Biochemist: The site on gas vesicle protein GvpG from Flavobacterium is mostly helical, with greasy side chains lying among acidic and basic ones. How does a nanobody cover the former while accommodating the charges?

The target, possibly one domain of the protein, is: MVKTQLQEVFGKLSPYVKNRVMPVIDILLERAEDLDSMNRKDNVDYYEDELESIMKEVRKIKYIEDQWQIMNAKLKNN

The starting nanobody is: AVQLQASGGGFVQPGGSLRLSCAASGFTSPPKAMGWFRQAPGKEREFVSYIILLIRYTYYEDSVKGRFTISRDNSKNTVYLQMNSLRAEDTATYYCAASERYSGYSEAYDYWGQGTQVTVSS

The two are predicted to dock like this:
Amino acid sequence: MVKTQLQEVFGKLSPYVKNRVMPVIDILLERAEDLDSMNRKDNVDYYEDELESIMKEVRKIKYIEDQWQIMNAKLKNN
Amino acid sequence: AVQLQASGGGFVQPGGSLRLSCAASGFTSPPKAMGWFRQAPGKEREFVSYIILLIRYTYYEDSVKGRFTISRDNSKNTVYLQMNSLRAEDTATYYCAASERYSGYSEAYDYWGQGTQVTVSS
């Protein structure tokens, strides 16, 4: 299920990032639930386009987390 | 240059198991998805499975659901296909492929390995 896999990835976010992107996370989980509730074979083009759109936002969140980890590592070395 | 190296094929009796591997190299950034396709002589290439690398989402063709498992190594761009309960109709050349899209259509895959033969016969 898309929703379950997103929950796993979002559960690994640092608390700082998670708190700042929580409204976006909530929206993405609703969209993933909608995808999980449909018959993919009957809706292939919509399913694939929506999955691409969801994953574009997931990649943005991952980029924010990666930048936070870089900044946090620099602060620890100072 | 991008290379996909598939391995792990062989001969097996019905009900047996095989594990295919696909090692990816030469990517400047990881592909969005990696998948497996197969082609038997005289037939069209058909989708088997793909995995989204970022979130580990997996998708399977109906005839292999519950028997085949796609997975990846956490530290490498290596994808696996564990094939259990093999049947004669699973006999095919298996190709791994990589894509910048999340699709079961072969046209969405930009990079292809040479393939590995799986033969299921008593």

Structural biologist: The structures and outcomes here all come from computation, with no assay behind them. Numbering runs sequentially along each chain and follows no antibody scheme.

Biochemist: Take R56->E, in the binder's CDR2. Does it hold onto the target as well as the starting design?

Structural biologist: Yes, and even better, by prediction. R56 only grazes target Q5, whereas E56 makes a backbone hydrogen bond with it. Binder Y50 also gains packing against target R40, and binder E61 a salt bridge to target K41. A backbone bond needs no particular side chain, so the benefit may be indirect. This becomes the running best.

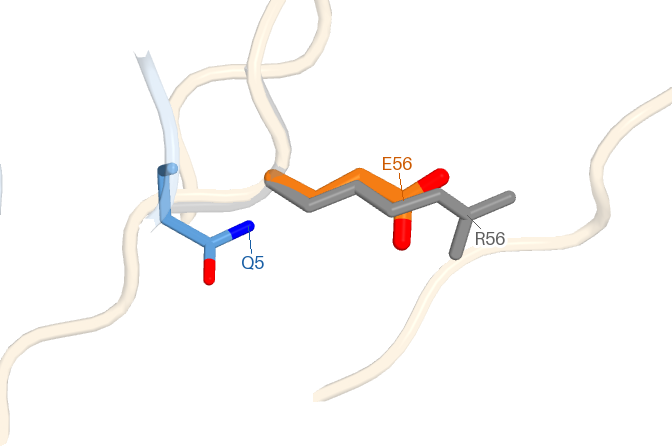
R56->E beside target Q5, with the old side chain gray, the new one orange and target residues blue. Only one of the repeated predictions is pictured each time, with dashes for its possible hydrogen bonds; a bond that most other predictions lack is treated as absent in the text.

Biochemist: What follows from K32->Y, in CDR1?

Structural biologist: Decline, and a large predicted one. K32 sits near the like charge of target R59, so removing it might seem helpful, yet the tyrosine variant cannot be placed reliably on the target. The contacts do not explain this.

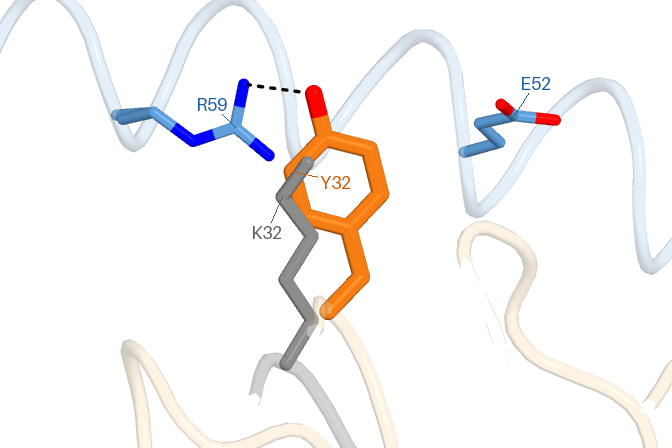
K32->Y with target E52 and R59.

Biochemist: Is Y59->V + S103->I, spanning CDR2 and CDR3, favourable or unfavourable?

Structural biologist: Strongly unfavourable, as modelled. V59 still rests against target R40 and I103 against target E48, but the serine's hydrogen bonds to target E52 vanish, and binder Y50 loses its hold on target R40. Lost polar contacts may be the cost, though neither edit can be blamed alone.

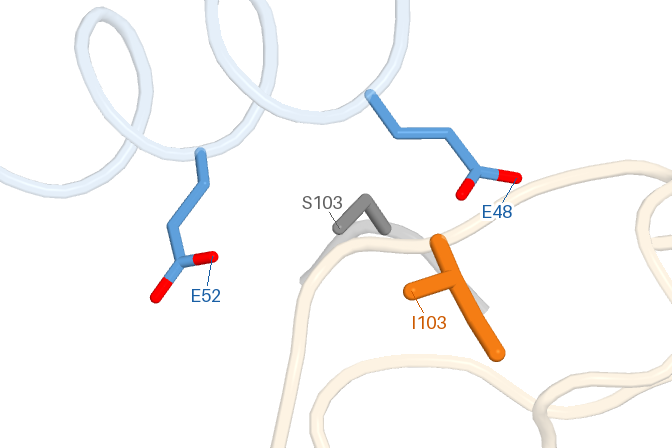
S103->I with target E48 and E52.

Biochemist: Is I52->R, in CDR2, expected to enhance or reduce affinity?

Structural biologist: To reduce it sharply. I52 nestles against target L51 and M55, and with arginine no dependable binding arrangement emerges. That hydrophobic patch probably has no way to accommodate a long, charged side chain.

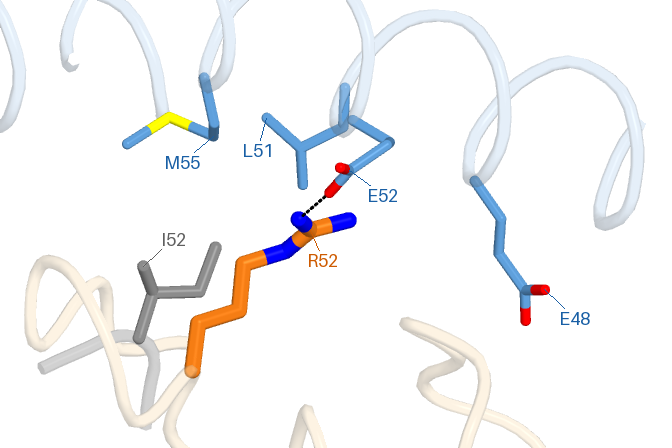
I52->R with target E48, L51, E52 and M55.

Biochemist: How would you describe the impact of Y105->K + D110->K, both in CDR3?

Structural biologist: Positive, the prediction says. Y105 merely brushes target R40, K41, V44 and E48, while K105 forms salt bridges with target D45 and E48. Binder position 110 has no lasting contact before or after. Elsewhere, binder K32 gains a salt bridge to target E52, Y102 packing against target L51, and G104 a backbone hydrogen bond to target E48. Pairing lysine with the acidic patch is a plausible cause, but the edits come together, and both join the running best.

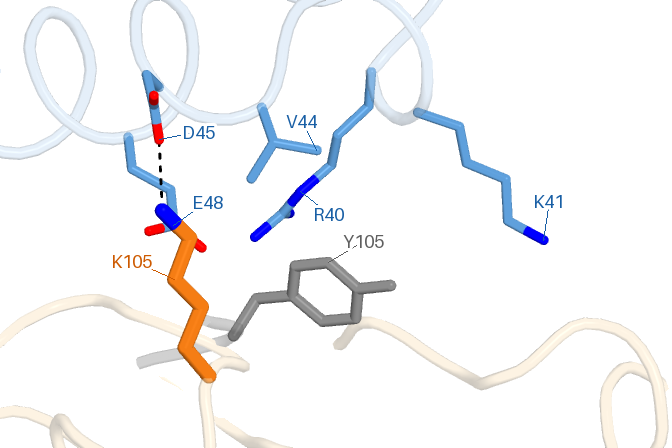
Y105->K with target R40, K41, V44, D45 and E48.

Biochemist: With E56->I in CDR2, does the nanobody hold on as well as before?

Structural biologist: No, it is predicted to hold on far less well. E56 only skims target Q5 in the running best, yet isoleucine leaves the complex uncertain. Such a light contact cannot account for the drop; perhaps the position's charge or exposure to water matters.

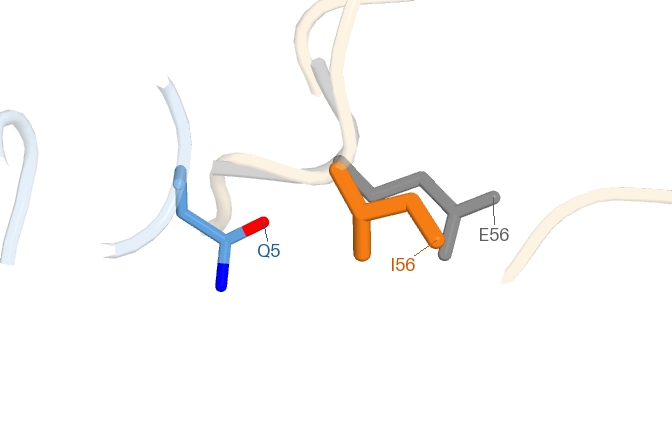
E56->I with target Q5.

Biochemist: Give me a word for I55->D + E56->N, neighbours in CDR2.

Structural biologist: Decline, computed to be steep. I55 lies against target Q5, L6, V9 and M55, with a backbone hydrogen bond to that glutamine. The variant finds no convincing fit. Burying aspartate in these largely nonpolar surroundings is probably costly, although losing E56 may contribute.

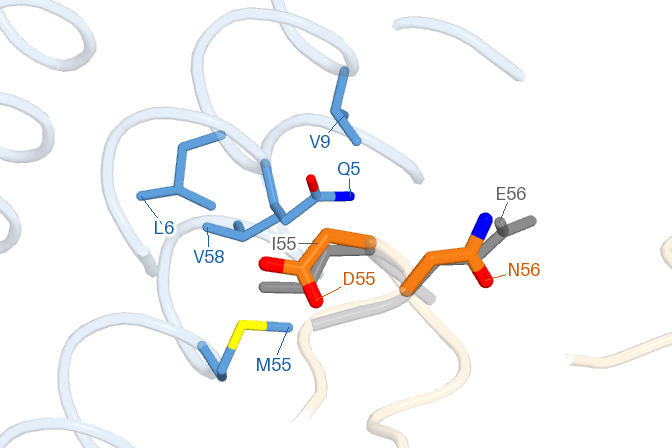
I55->D + E56->N laid onto the earlier design's pose, with target Q5, L6, V9, M55 and V58.

Biochemist: Would you call Y57->H, in CDR2, favourable or unfavourable?

Structural biologist: Very unfavourable, in the prediction. Y57 leans on target M1 and V2 and hydrogen bonds to target R40 and Y47. Histidine keeps the packing and adds target Q5, but makes neither bond, presumably for lack of reach. Binder Y50 also loses its bond to target R40. Binder Y59 picks up packing and a hydrogen bond with target Y47, evidently too little to compensate.

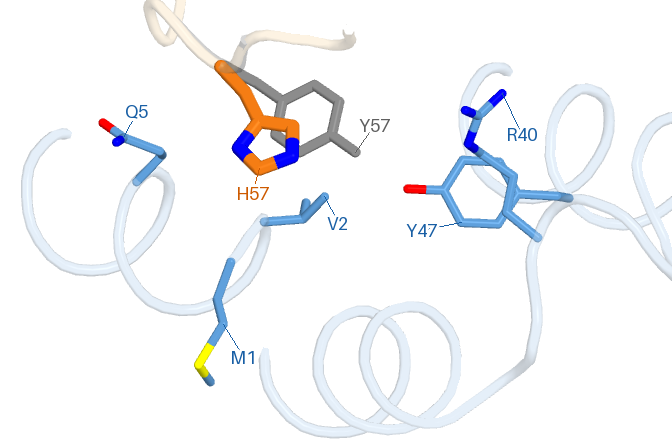
Y57->H with target M1, V2, Q5, R40 and Y47.

Biochemist: Should I55->S + R101->N, in CDR2 and CDR3, raise or lower affinity?

Structural biologist: It is expected to lower it greatly, and no clear placement survives. R101 has only glancing contact with target E48 and E52, while I55 fills the space by target L6, V9 and M55. I suspect the small, polar serine, but the pair does not isolate it.

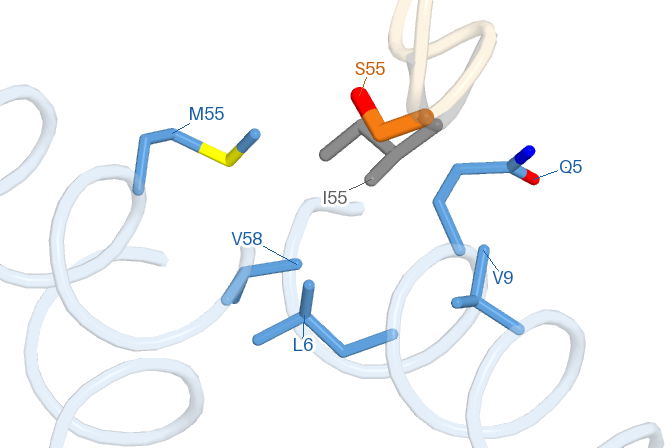
I55->S laid onto the earlier design's pose, with target Q5, L6, V9, M55 and V58.

Biochemist: What impact does Y50->D + S103->R have, in those same loops?

Structural biologist: Heavily negative, by computation. Y50 touches and hydrogen bonds to target R40, and S103 hydrogen bonds to target E48. The new charges look complementary on paper, yet the variant has no trustworthy docked position. Size and geometry may count for more than charge at one or both positions.

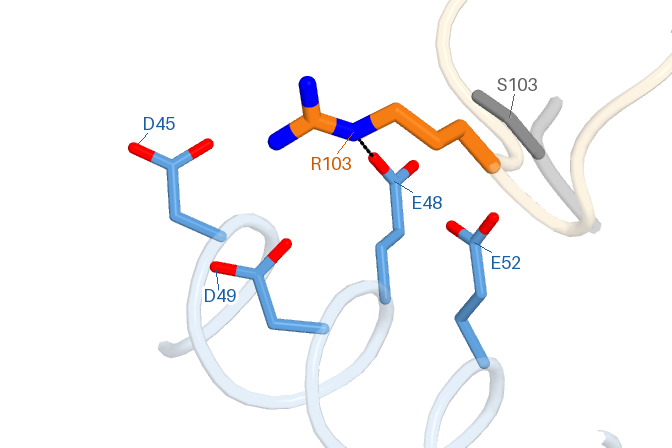
S103->R with target D45, E48, D49 and E52.

Biochemist: Does L54->K + S103->D, again in CDR2 and CDR3, keep the same grip?

Structural biologist: No, the predicted grip is much weaker, and the orientation becomes uncertain. L54 lies along target M55, R59 and K62, and S103 bonds to target E48. Lysine would approach basic residues and aspartate an acidic one, so either could bring repulsion.

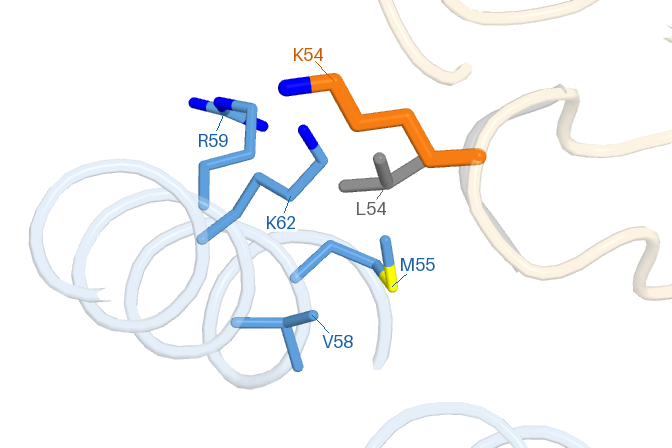
L54->K laid onto the earlier design's pose, with target M55, V58, R59 and K62.

Biochemist: What is your a verdict on K32->Y on the present running best?

Structural biologist: Improvement, as predicted. K32 has a salt bridge to target E52 but sits close to the positive target R59. Tyrosine gives up the bridge, and instead lies against that arginine and hydrogen bonds to it. The same edit fares badly without K105 and K110, so its value depends on the background, perhaps because CDR3 is now better anchored. Y32 is carried forward.

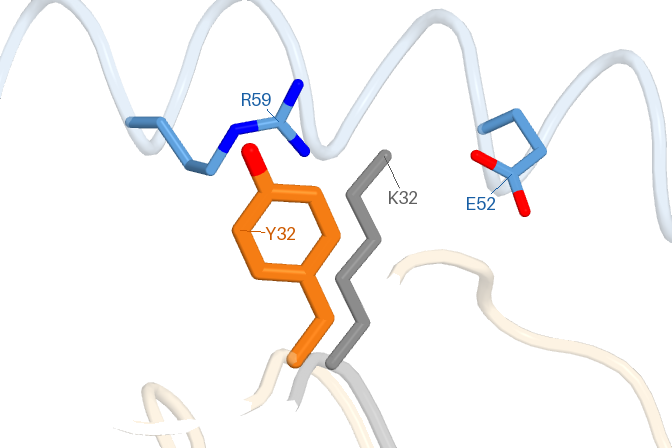
K32->Y with target E52 and R59.

Biochemist: Is L54->P, in CDR2, favourable or unfavourable?

Structural biologist: Highly unfavourable, as modelled. Of leucine's target partners, M55, R59 and K62, proline keeps only K62, and binder Y57 loses its hydrogen bond to target R40. Proline covers less surface and restricts the backbone, which may disturb the loop.

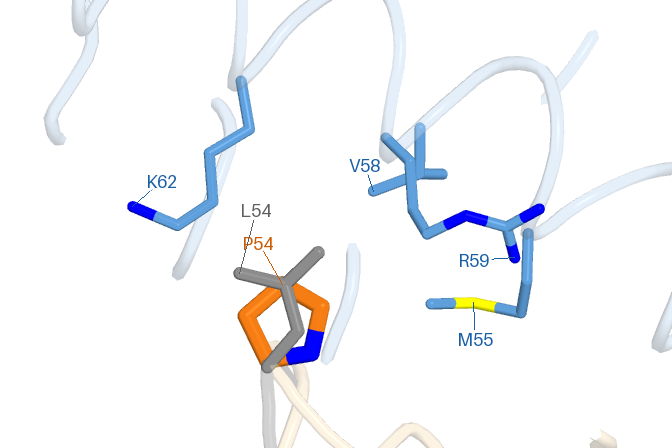
L54->P with target M55, V58, R59 and K62.

Biochemist: Is Y32->Q, in CDR1, likely to enhance or reduce affinity?

Structural biologist: It is expected to reduce it greatly. Glutamine retains both the packing and the hydrogen bond with target R59, and the only contact lost is framework D62's packing against target K41. That hardly explains the drop, though a broad aromatic ring may suit the arginine better.

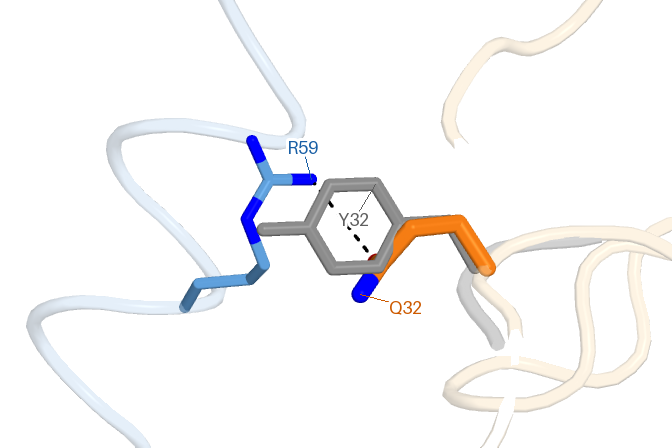
Y32->Q with target R59.

Biochemist: And how would you describe Y32->Q + Y57->F?

Structural biologist: Very negative, in the prediction, with no settled arrangement of the complex. Phenylalanine lacks the hydroxyl that presumably lets Y57 bond to target R40 and Y47. However, Y32->Q is already very damaging alone, so this design cannot tell us what that hydroxyl is worth.

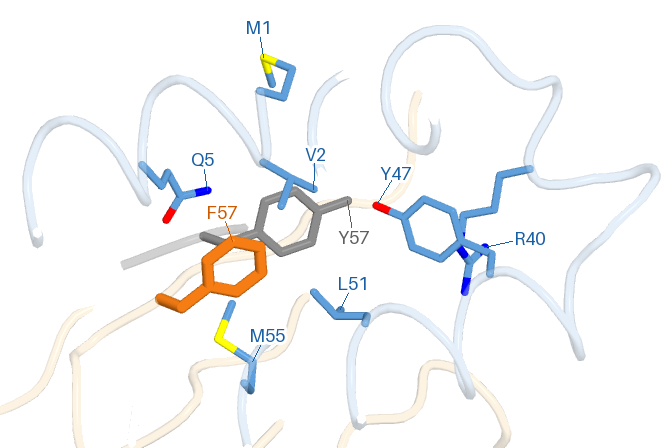
Y57->F with target M1, V2, Q5, R40 and Y47 among its neighbours.

Biochemist: Does K105->D, in CDR3, hold on as well as the running best?

Structural biologist: No, it is predicted to hold on less well. The salt bridges to target D45 and E48 disappear, and aspartate finds no stable partner. Binder Y32 and G104 lose their hydrogen bonds to target R59 and E48 respectively, and binder D62 its packing on target K41. This single edit supports the inference that the acidic patch prefers a positive partner.

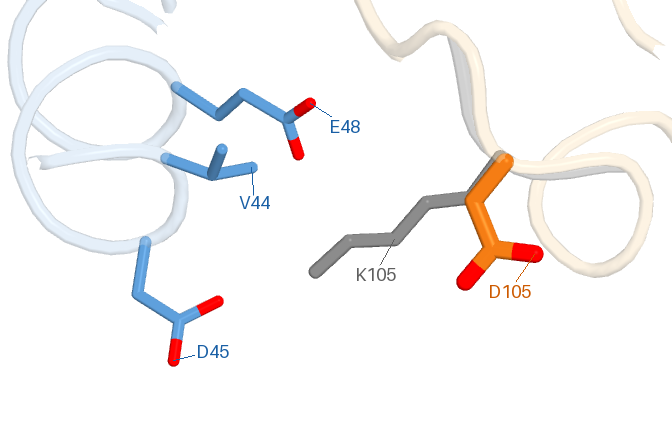
K105->D with target V44, D45 and E48.

Biochemist: What about Y57->H with binder Y32 in place?

Structural biologist: Decline, modelled as severe. Histidine touches target V2 and Q5 and hydrogen bonds to the latter, but gives up tyrosine's contact with target M1 and its bonds to target R40 and Y47. In both backgrounds, the shorter ring seems unable to span these partners.

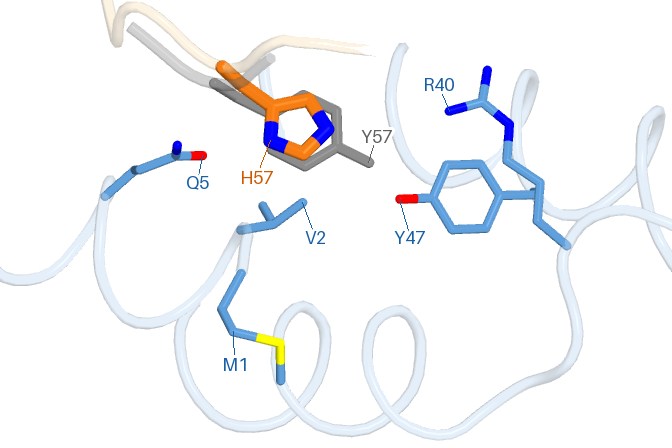
Y57->H with target M1, V2, Q5, R40 and Y47.

Biochemist: Which design ranks highest overall?

Structural biologist: The one carrying K32->Y + R56->E + Y105->K + D110->K. It ranks far above the start, and its interface is predicted with confidence.

Its sequence is: AVQLQASGGGFVQPGGSLRLSCAASGFTSPPYAMGWFRQAPGKEREFVSYIILLIEYTYYEDSVKGRFTISRDNSKNTVYLQMNSLRAEDTATYYCAASERYSGKSEAYKYWGQGTQVTVSS

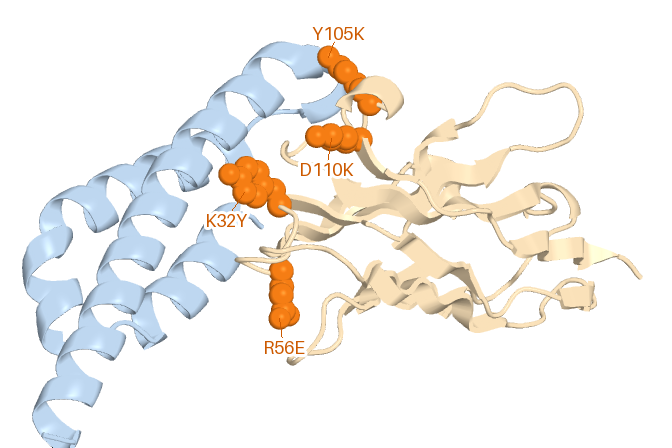
The whole final complex, with the target pale blue, the binder pale orange and the side chains that differ from the start as orange spheres.

Biochemist: So what does this target want from a binder?

Structural biologist: The predictions favour a hydrophobic centre, with binder I52, L54, I55 and Y102 gathered around target M55, and I55 also reaching target L6 and V9. Around it they favour tyrosines that can hydrogen bond: Y57 to target R40 and Y47, Y50 to target R40, and Y32 to target R59, the last seen to help only with both CDR3 lysines present.

On the target's acidic patch, they favour lysine at binder position 105, beside the small, hydrogen-bonding S103 and G104. Framework D62 supplies a salt bridge to target K41. Glutamate is preferred over arginine or isoleucine at binder position 56, for unclear reasons, and the separate contribution of K110 is unknown.

They argue against charged or small polar residues in the hydrophobic centre, and against proline at binder position 54, histidine at 57, glutamine at 32 and aspartate at 105. Every design replacing S103 also falls well behind, though always alongside another edit, so an opposite charge nearby is no guarantee of better predicted binding.